The binder, a nanobody, covers a helical face of a bacterial HEAT repeat domain-containing protein, where nonpolar side chains lie among charged ones, many of them acidic. All structures and outcomes described here are computed predictions, and none has been measured.

Target sequence: MENQQDTASTLKMIADYMEKGFLDNIVDMFKRDKSLYLLIGSLIGDERSRVRIGTVALVETLKAKDADNLLSAIAGIAEFLNASNATIRGDAAYLLGIIGHRDALAFLKENTNDENELVRETVEEAIEEIKDRDADA

Starting nanobody: QVQLAESGGGLVQPGGSLRLSCSASGGTFAYITMGWYRQAPGKQRELVASIGPGDSNLTNYADSVKGRFTISRDNVEKRVYLEMNNLKPEDTAVYYCNARRFGKDYWGQGTQVTVSS

Structure prediction before any mutation:
């Protein structure tokens, strides 16, 4: 109960910082507190476009600076592949493609038949991106 | 693998206008952030304008072009445009189309814009 209240406050603060463009501060928070990686999926559920786009920028930056810890975000993001909102489902697939790790493949492959064409295309492209990165390794 | 092709550059008088176009192929265009950069001789490449993915309507402009340049995108035709008005000699540069997809940057070959009397 206290943990859920602290989580909601932290999520709100991160989203507000994204809307204000304070990405560097957020990156520093994630590097100091790895439990925040579990919140990344919840950020794409925000209705504010700047928060959703800021979440993409955050994941790209963390991929460059803290790649190993970013892997812990995969399962939480993947839950949103089943969201009712097609934009959220597409965003989840896109973020998994940015992370680019094979741990995301099973989640993406279970979701290749989305009713929304853009989501289907994004899932397929994310799978291809992950496979291309594995081939280069 | 996003492939980009710019067009619309040329020679124009000060105060004139040009419209640059960039076609994108490869990948889901709606998730791609598009932008225009420019590089003048002896200078570093600099952002001119960017436009966020899909219908986000999130644009960003260099201070030197605000009010004169407008970026837009056509998600059906997979194109991005830069409308350049009231051109000045300092706008002379090679203009590059940029796309960002899955955290990777893709660049066109560039198109020359020359603003001269």
């Amino acid at each position: 109960m206290e943990n859920q209240q602290d989580t909601a406050s932290t999520l709100k603060m991160i989203a507000d910082y994204m809307e204000k463009g304070f990405l560097d501060n957020i990156v520093d928070m994630f590097k100091r507190d790895k439990s925040l990686y579990l919140l990344i999926g919840s950020l794409i559920g925000d209705e504010r476009s700047r928060v959703r786009i800021g979440t993409v920028a955050l994941v790209e930056t963390l991929k460059a600076k803290d790649a190993d810890n970013l892997l812990s975000a995969i399962a939480g993001i993947a839950e949103f592949l089943n969201a009712s909102n097609a934009t959220i489902r597409g965003d989840a697939a896109y973020l998994l493609g940015i992370i680019g790790h094979r741990d995301a493949l099973a989640f993406l492959k279970e979701n290749t038949n989305d009713e929304n064409e853009l989501v289907r295309e994004t899932v397929e492209e994310a799978i291809e991106e992950i496979k291309d990165r594995d081939a280069d390794a | 693998q996003v492939q980009l092709a710019e067009s619309g550059g040329g020679l124009v008088q000060p105060g004139g206008s040009l419209r640059l176009s960039c076609s994108a192929s490869g990948g889901t265009f709606a998730y791609i952030t598009m932008g225009w950069y420019r590089q003048a001789p002896g200078k570093q490449r600099e952002l001119v304008a960017s436009i966020g993915p899909g219908d986000s309507n999130l644009t960003n402009y260099a201070d030197s072009v605000k009010g004169r340049f407008t970026i837009s995108r056509d998600n059906v035709e997979k194109r991005v445009y830069l409308e350049m008005n009231n051109l000045k000699p300092e706008d002379t540069a090679v203009y590059y189309c940029n796309a960002r997809r899955f955290g990777k940057d893709y660049w066109g070959q560039g198109t020359q814009v020359t603003v001269s009397s």

Numbering runs sequentially along each chain rather than following an antibody scheme. Substitutions are always in the binder. Each variant is made from, and compared with, the best design so far, called the reference.

P53K, in CDR2, is predicted to be tolerated, with no clear gain. The proline packs against target I53, whereas the lysine forms a salt bridge with target D91. The new charge pair may simply offset the lost nonpolar contact. The starting design remains the reference.

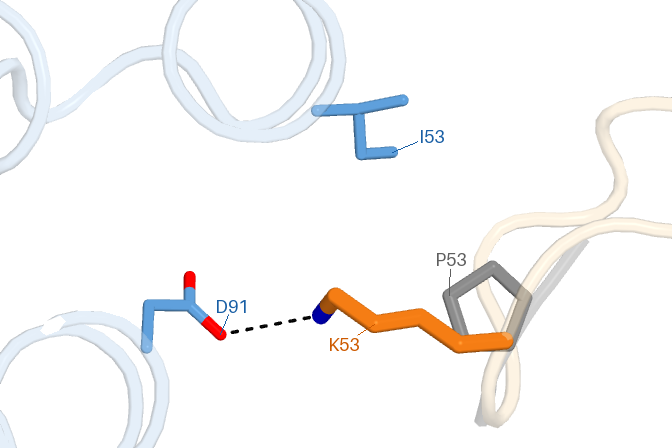
P53K near target I53 and D91, with the old side chain in gray, the new one in orange and target residues in blue. The close-ups each come from a single predicted structure, whose polar contacts are dashed; a bond that most other predictions lack is treated as absent in the text.

L58F, also in CDR2, is expected to enhance affinity. The leucine lies against target R50 and I53, and the phenylalanine keeps those contacts while extending to S49. Elsewhere, binder Q1 gains a hydrogen bond to target D132. The broader ring plausibly covers this patch more fully, and the variant becomes the reference.

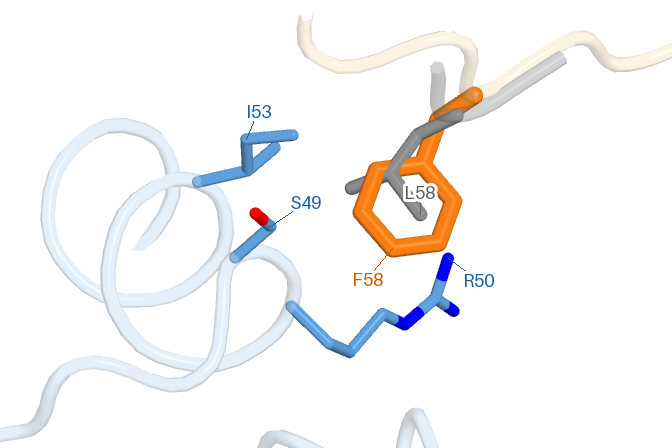
L58F beside target S49, R50 and I53.

G54F in CDR2, together with R101L in CDR3, comes out ahead in the prediction. The glycine has no steady contact, while the phenylalanine packs on target R52. At binder position 101, a salt bridge to target E125 gives way to leucine packing on Y94. Added nonpolar contact may outweigh the lost charge pair, but neither substitution can be credited alone. Both are carried forward.

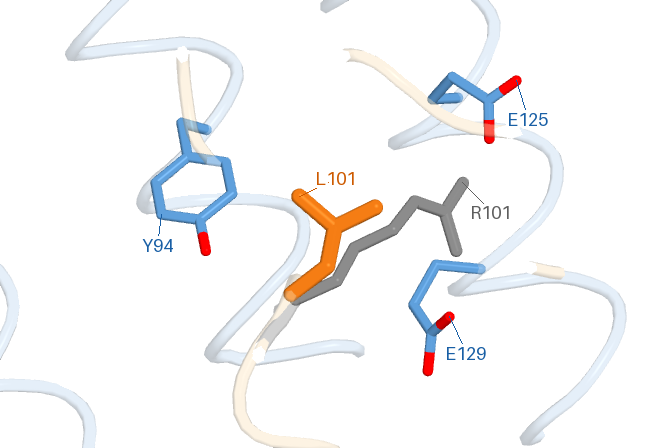
R101L with target Y94, E125 and E129.

G52F outperforms the reference in silico. Another CDR2 glycine without a lasting contact becomes a ring that rests on target I53. Binder F54 now reaches that isoleucine too, while binder P53 loses touch with it. The gain probably reflects aromatic side chains gathering around an exposed hydrophobic residue. This variant is the new reference.

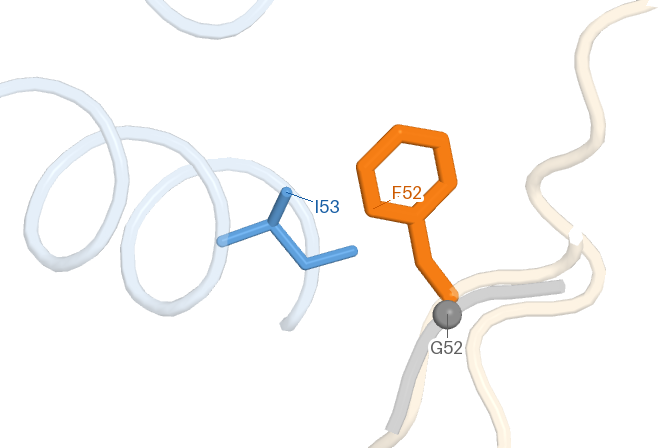
G52F next to target I53.

F52G with F58L, a double reversion in CDR2, is expected to reduce affinity. Binder position 52 loses its contact with target I53, as does binder F54, although L58 still packs on target R50 and I53. Binder P53 returns to target I53, and binder F102 picks up target I98, but these contacts apparently do not make up for the missing rings. The result agrees with the separate gains from each phenylalanine, and both stay in the reference.

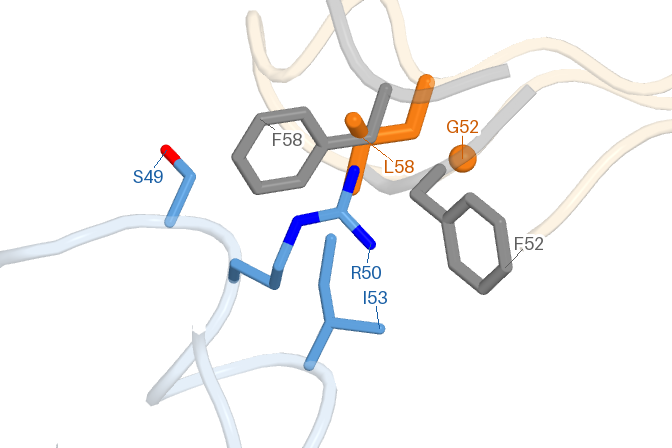
F58L and F52G with target S49, R50 and I53.

I32A, in CDR1, leaves predicted binding about unchanged. Neither side chain holds a contact with the target, which probably explains the indifference. The neighbouring binder Y31 gains packing on target L118 without evident benefit, and the reference keeps I32.

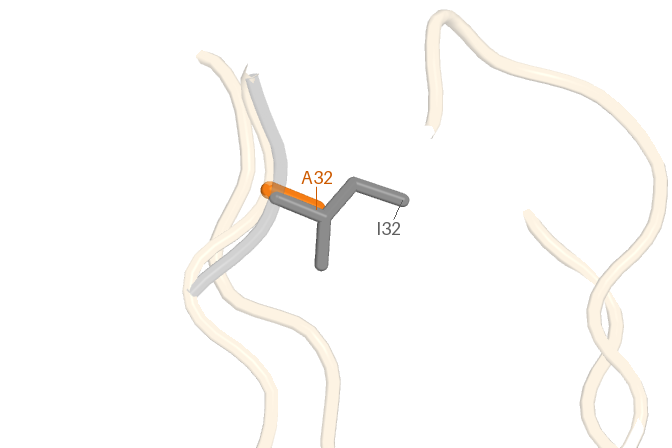
I32A, with no target residue close enough to be drawn.

F54Y, in CDR2, comes out level in the prediction. Both rings pack on target R52 and I53, though the backbone hydrogen bond that F54 makes to target S49 is absent with tyrosine. The shared ring seems to do the work, with the hydroxyl adding nothing evident. F54 is retained.

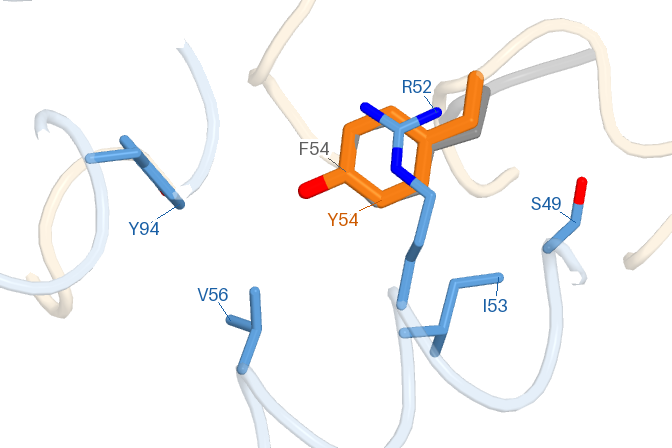
F54Y among target S49, R52, I53, V56 and Y94.

F102E, in CDR3, is predicted to be severely damaging. The phenylalanine packs against target Y94, G97, E125, A126 and E129, and its backbone hydrogen-bonds to Y94 and R133. With glutamate, the model finds no reliable binding arrangement, so new contacts cannot be assigned. A likely cause is the removal of a large nonpolar anchor, compounded by a negative charge near the target's glutamates. The variant is dropped.

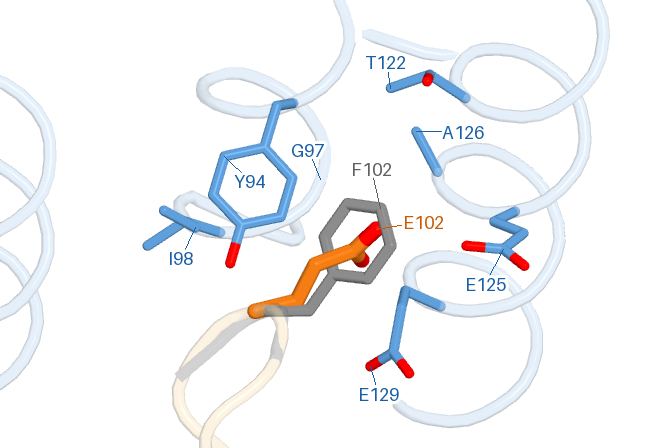
F102E laid onto the earlier design's pose, with target Y94, G97, I98, E125, A126 and E129.

Y31M in CDR1, combined with F102R in CDR3, is far less likely to bind, by the model. In the reference, Y31 packs on target G90, D91, Y94 and T122, and hydrogen-bonds to D91 and to the backbone of G90 and D91. This variant removes that ring along with F102, and it cannot be placed on the target with confidence. The damage cannot be apportioned, although a positive charge at position 102 evidently does not rescue the pair. Neither substitution is kept.

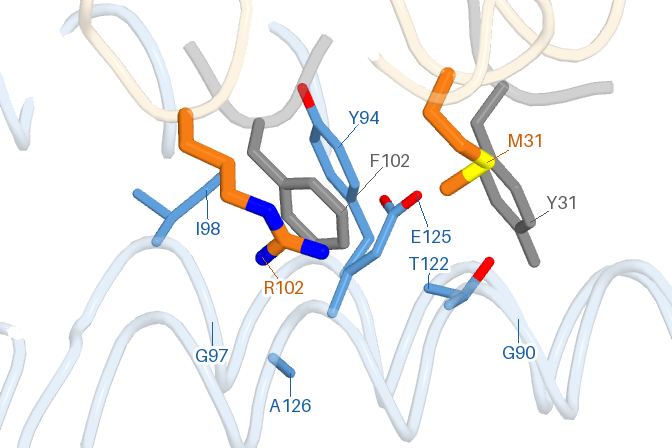
F102R and Y31M with target G90, Y94, G97, I98, T122, E125 and A126.

T28R, in CDR1, underperforms by a wide margin in silico. The threonine packs on target L118 and hydrogen-bonds to E125 through both side chain and backbone. Arginine lies along target E121 and E125 and forms a salt bridge with E121, but the original hydrogen bonds and the L118 contact are gone. The close fit of a short polar residue appears to matter more here than charge complementarity. T28 stays.

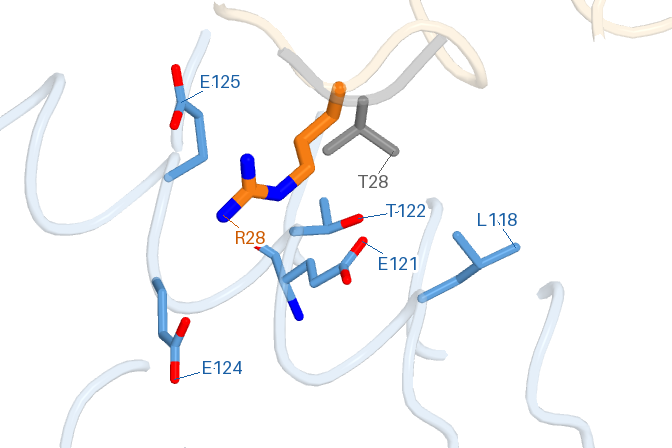
T28R near target L118, E121, T122 and E125.

Y31D comes out far behind in the prediction. The tyrosine's contacts around target G90, D91 and Y94 disappear, and the binder adopts a different pose in which the aspartate touches and hydrogen-bonds to target T87. Repulsion from target D91 may drive the shift. The reference is unchanged.

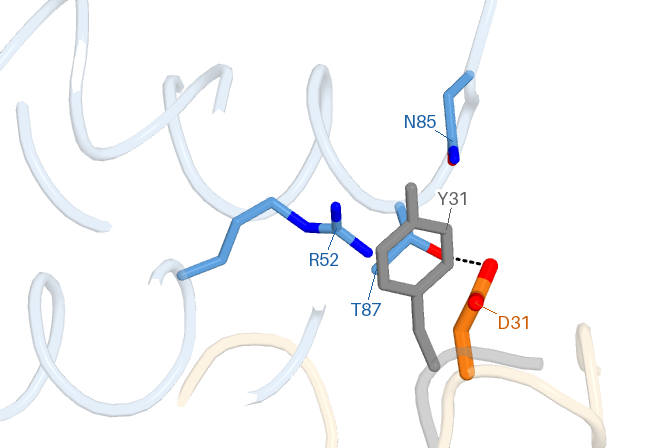
Y31D with the old binder laid onto the new pose, showing target R52, N85 and T87.

G103N, in CDR3, has no appreciable effect on expected affinity. The glycine only grazes target E60, Y94 and I98, whereas asparagine packs on E60 and I98. There seems to be room for a side chain, but the added contact brings no clear advantage and is not adopted.

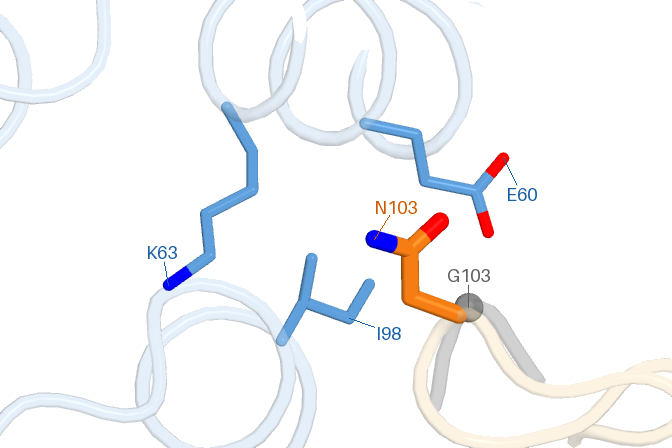
G103N near target E60, K63 and I98.

Y31N is predicted to be tolerated, performing about as well as the reference. Asparagine gives up the tyrosine's hydrogen bonds to target G90 and D91, but still packs on Y94 and forms a hydrogen bond to T122. The ring is therefore not essential in the model. Because asparagine and aspartate are similar in size, the contrast with Y31D suggests that negative charge is what this site rejects. The reference keeps Y31.

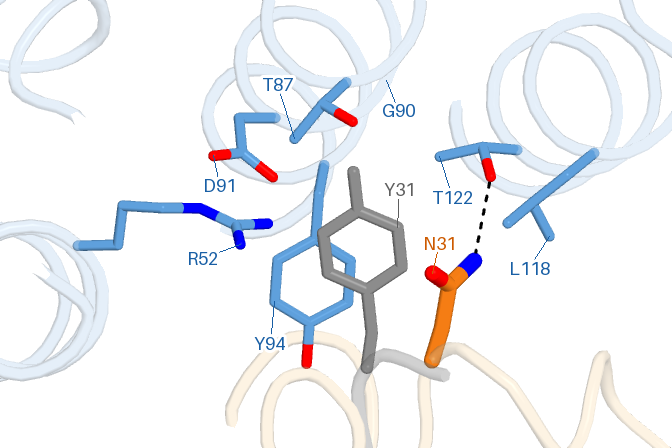
Y31N among target G90, D91, Y94, L118 and T122.

G27D in CDR1, paired with K104R in CDR3, performs on a par with the reference in silico. The glycine only brushes target E125, and the aspartate brings a like charge near E121 and E125. Arginine reproduces the lysine's packing and salt bridge with target E129, as well as its closeness to the positive R133. The potential repulsion from D27 shows no net cost, though the two effects are not separated. Neither substitution is carried forward.

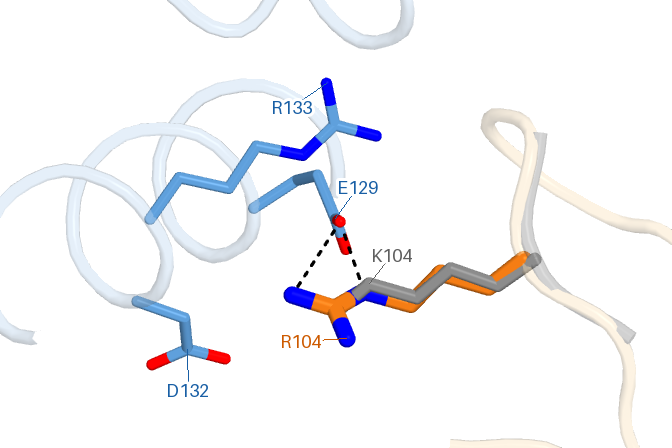
K104R beside target E129, D132 and R133.

With A30S, in CDR1, the variant is about as likely to bind as the reference, by the model. Alanine packs on target L118, while serine makes only marginal contact, and binder Y31 loses its packing on target T122. These contacts appear to contribute little, and A30 is retained.

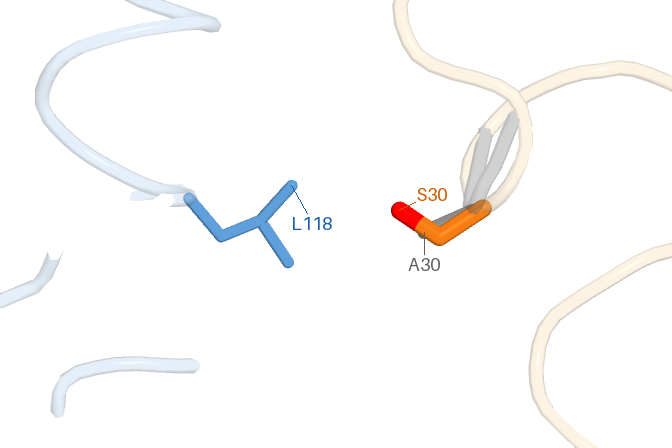
A30S next to target L118.

The best design overall is the reference established by G52F, which also carries G54F, L58F and R101L. Its interface is modelled with confidence, and it is predicted to bind far better than the starting nanobody.

Final nanobody: QVQLAESGGGLVQPGGSLRLSCSASGGTFAYITMGWYRQAPGKQRELVASIFPFDSNFTNYADSVKGRFTISRDNVEKRVYLEMNNLKPEDTAVYYCNARLFGKDYWGQGTQVTVSS

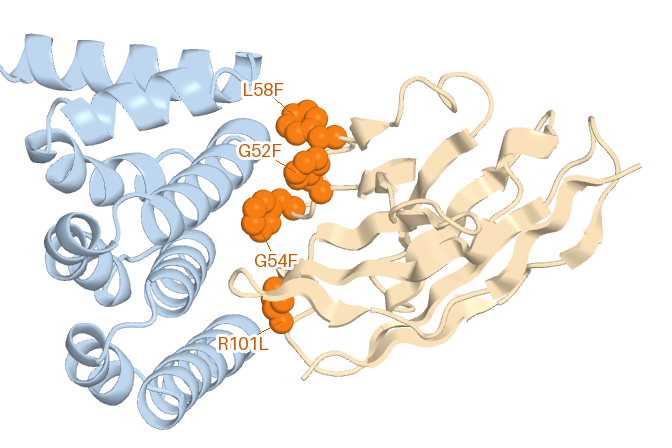
The final complex, with the target in pale blue, the binder in pale orange and side chains that differ from the start as orange spheres.

Against this target, the predictions favor aromatic side chains at binder positions 52, 54 and 58, covering target I53 and the adjacent R50 and R52, with tyrosine serving as well as phenylalanine at 54. They favor F102 as the CDR3 anchor between target Y94, G97 and the helix bearing E125 to E129. Leucine at binder position 101 also rests on Y94, although its benefit is seen only together with G54F. In CDR1, the preference is for threonine at 28, hydrogen-bonded to target E125, and an uncharged hydrogen-bonding residue, tyrosine or asparagine, at 31. Binder R100 and K104 pair with target E60 and E129, but their importance is untested by removal of the charge.

The changes to avoid are a negative charge at binder position 31, a charged replacement for F102, arginine at 28 and loss of the CDR2 rings. Despite the target's many acidic residues, the computed gains come with added nonpolar packing, while neither new salt bridge yields an improvement.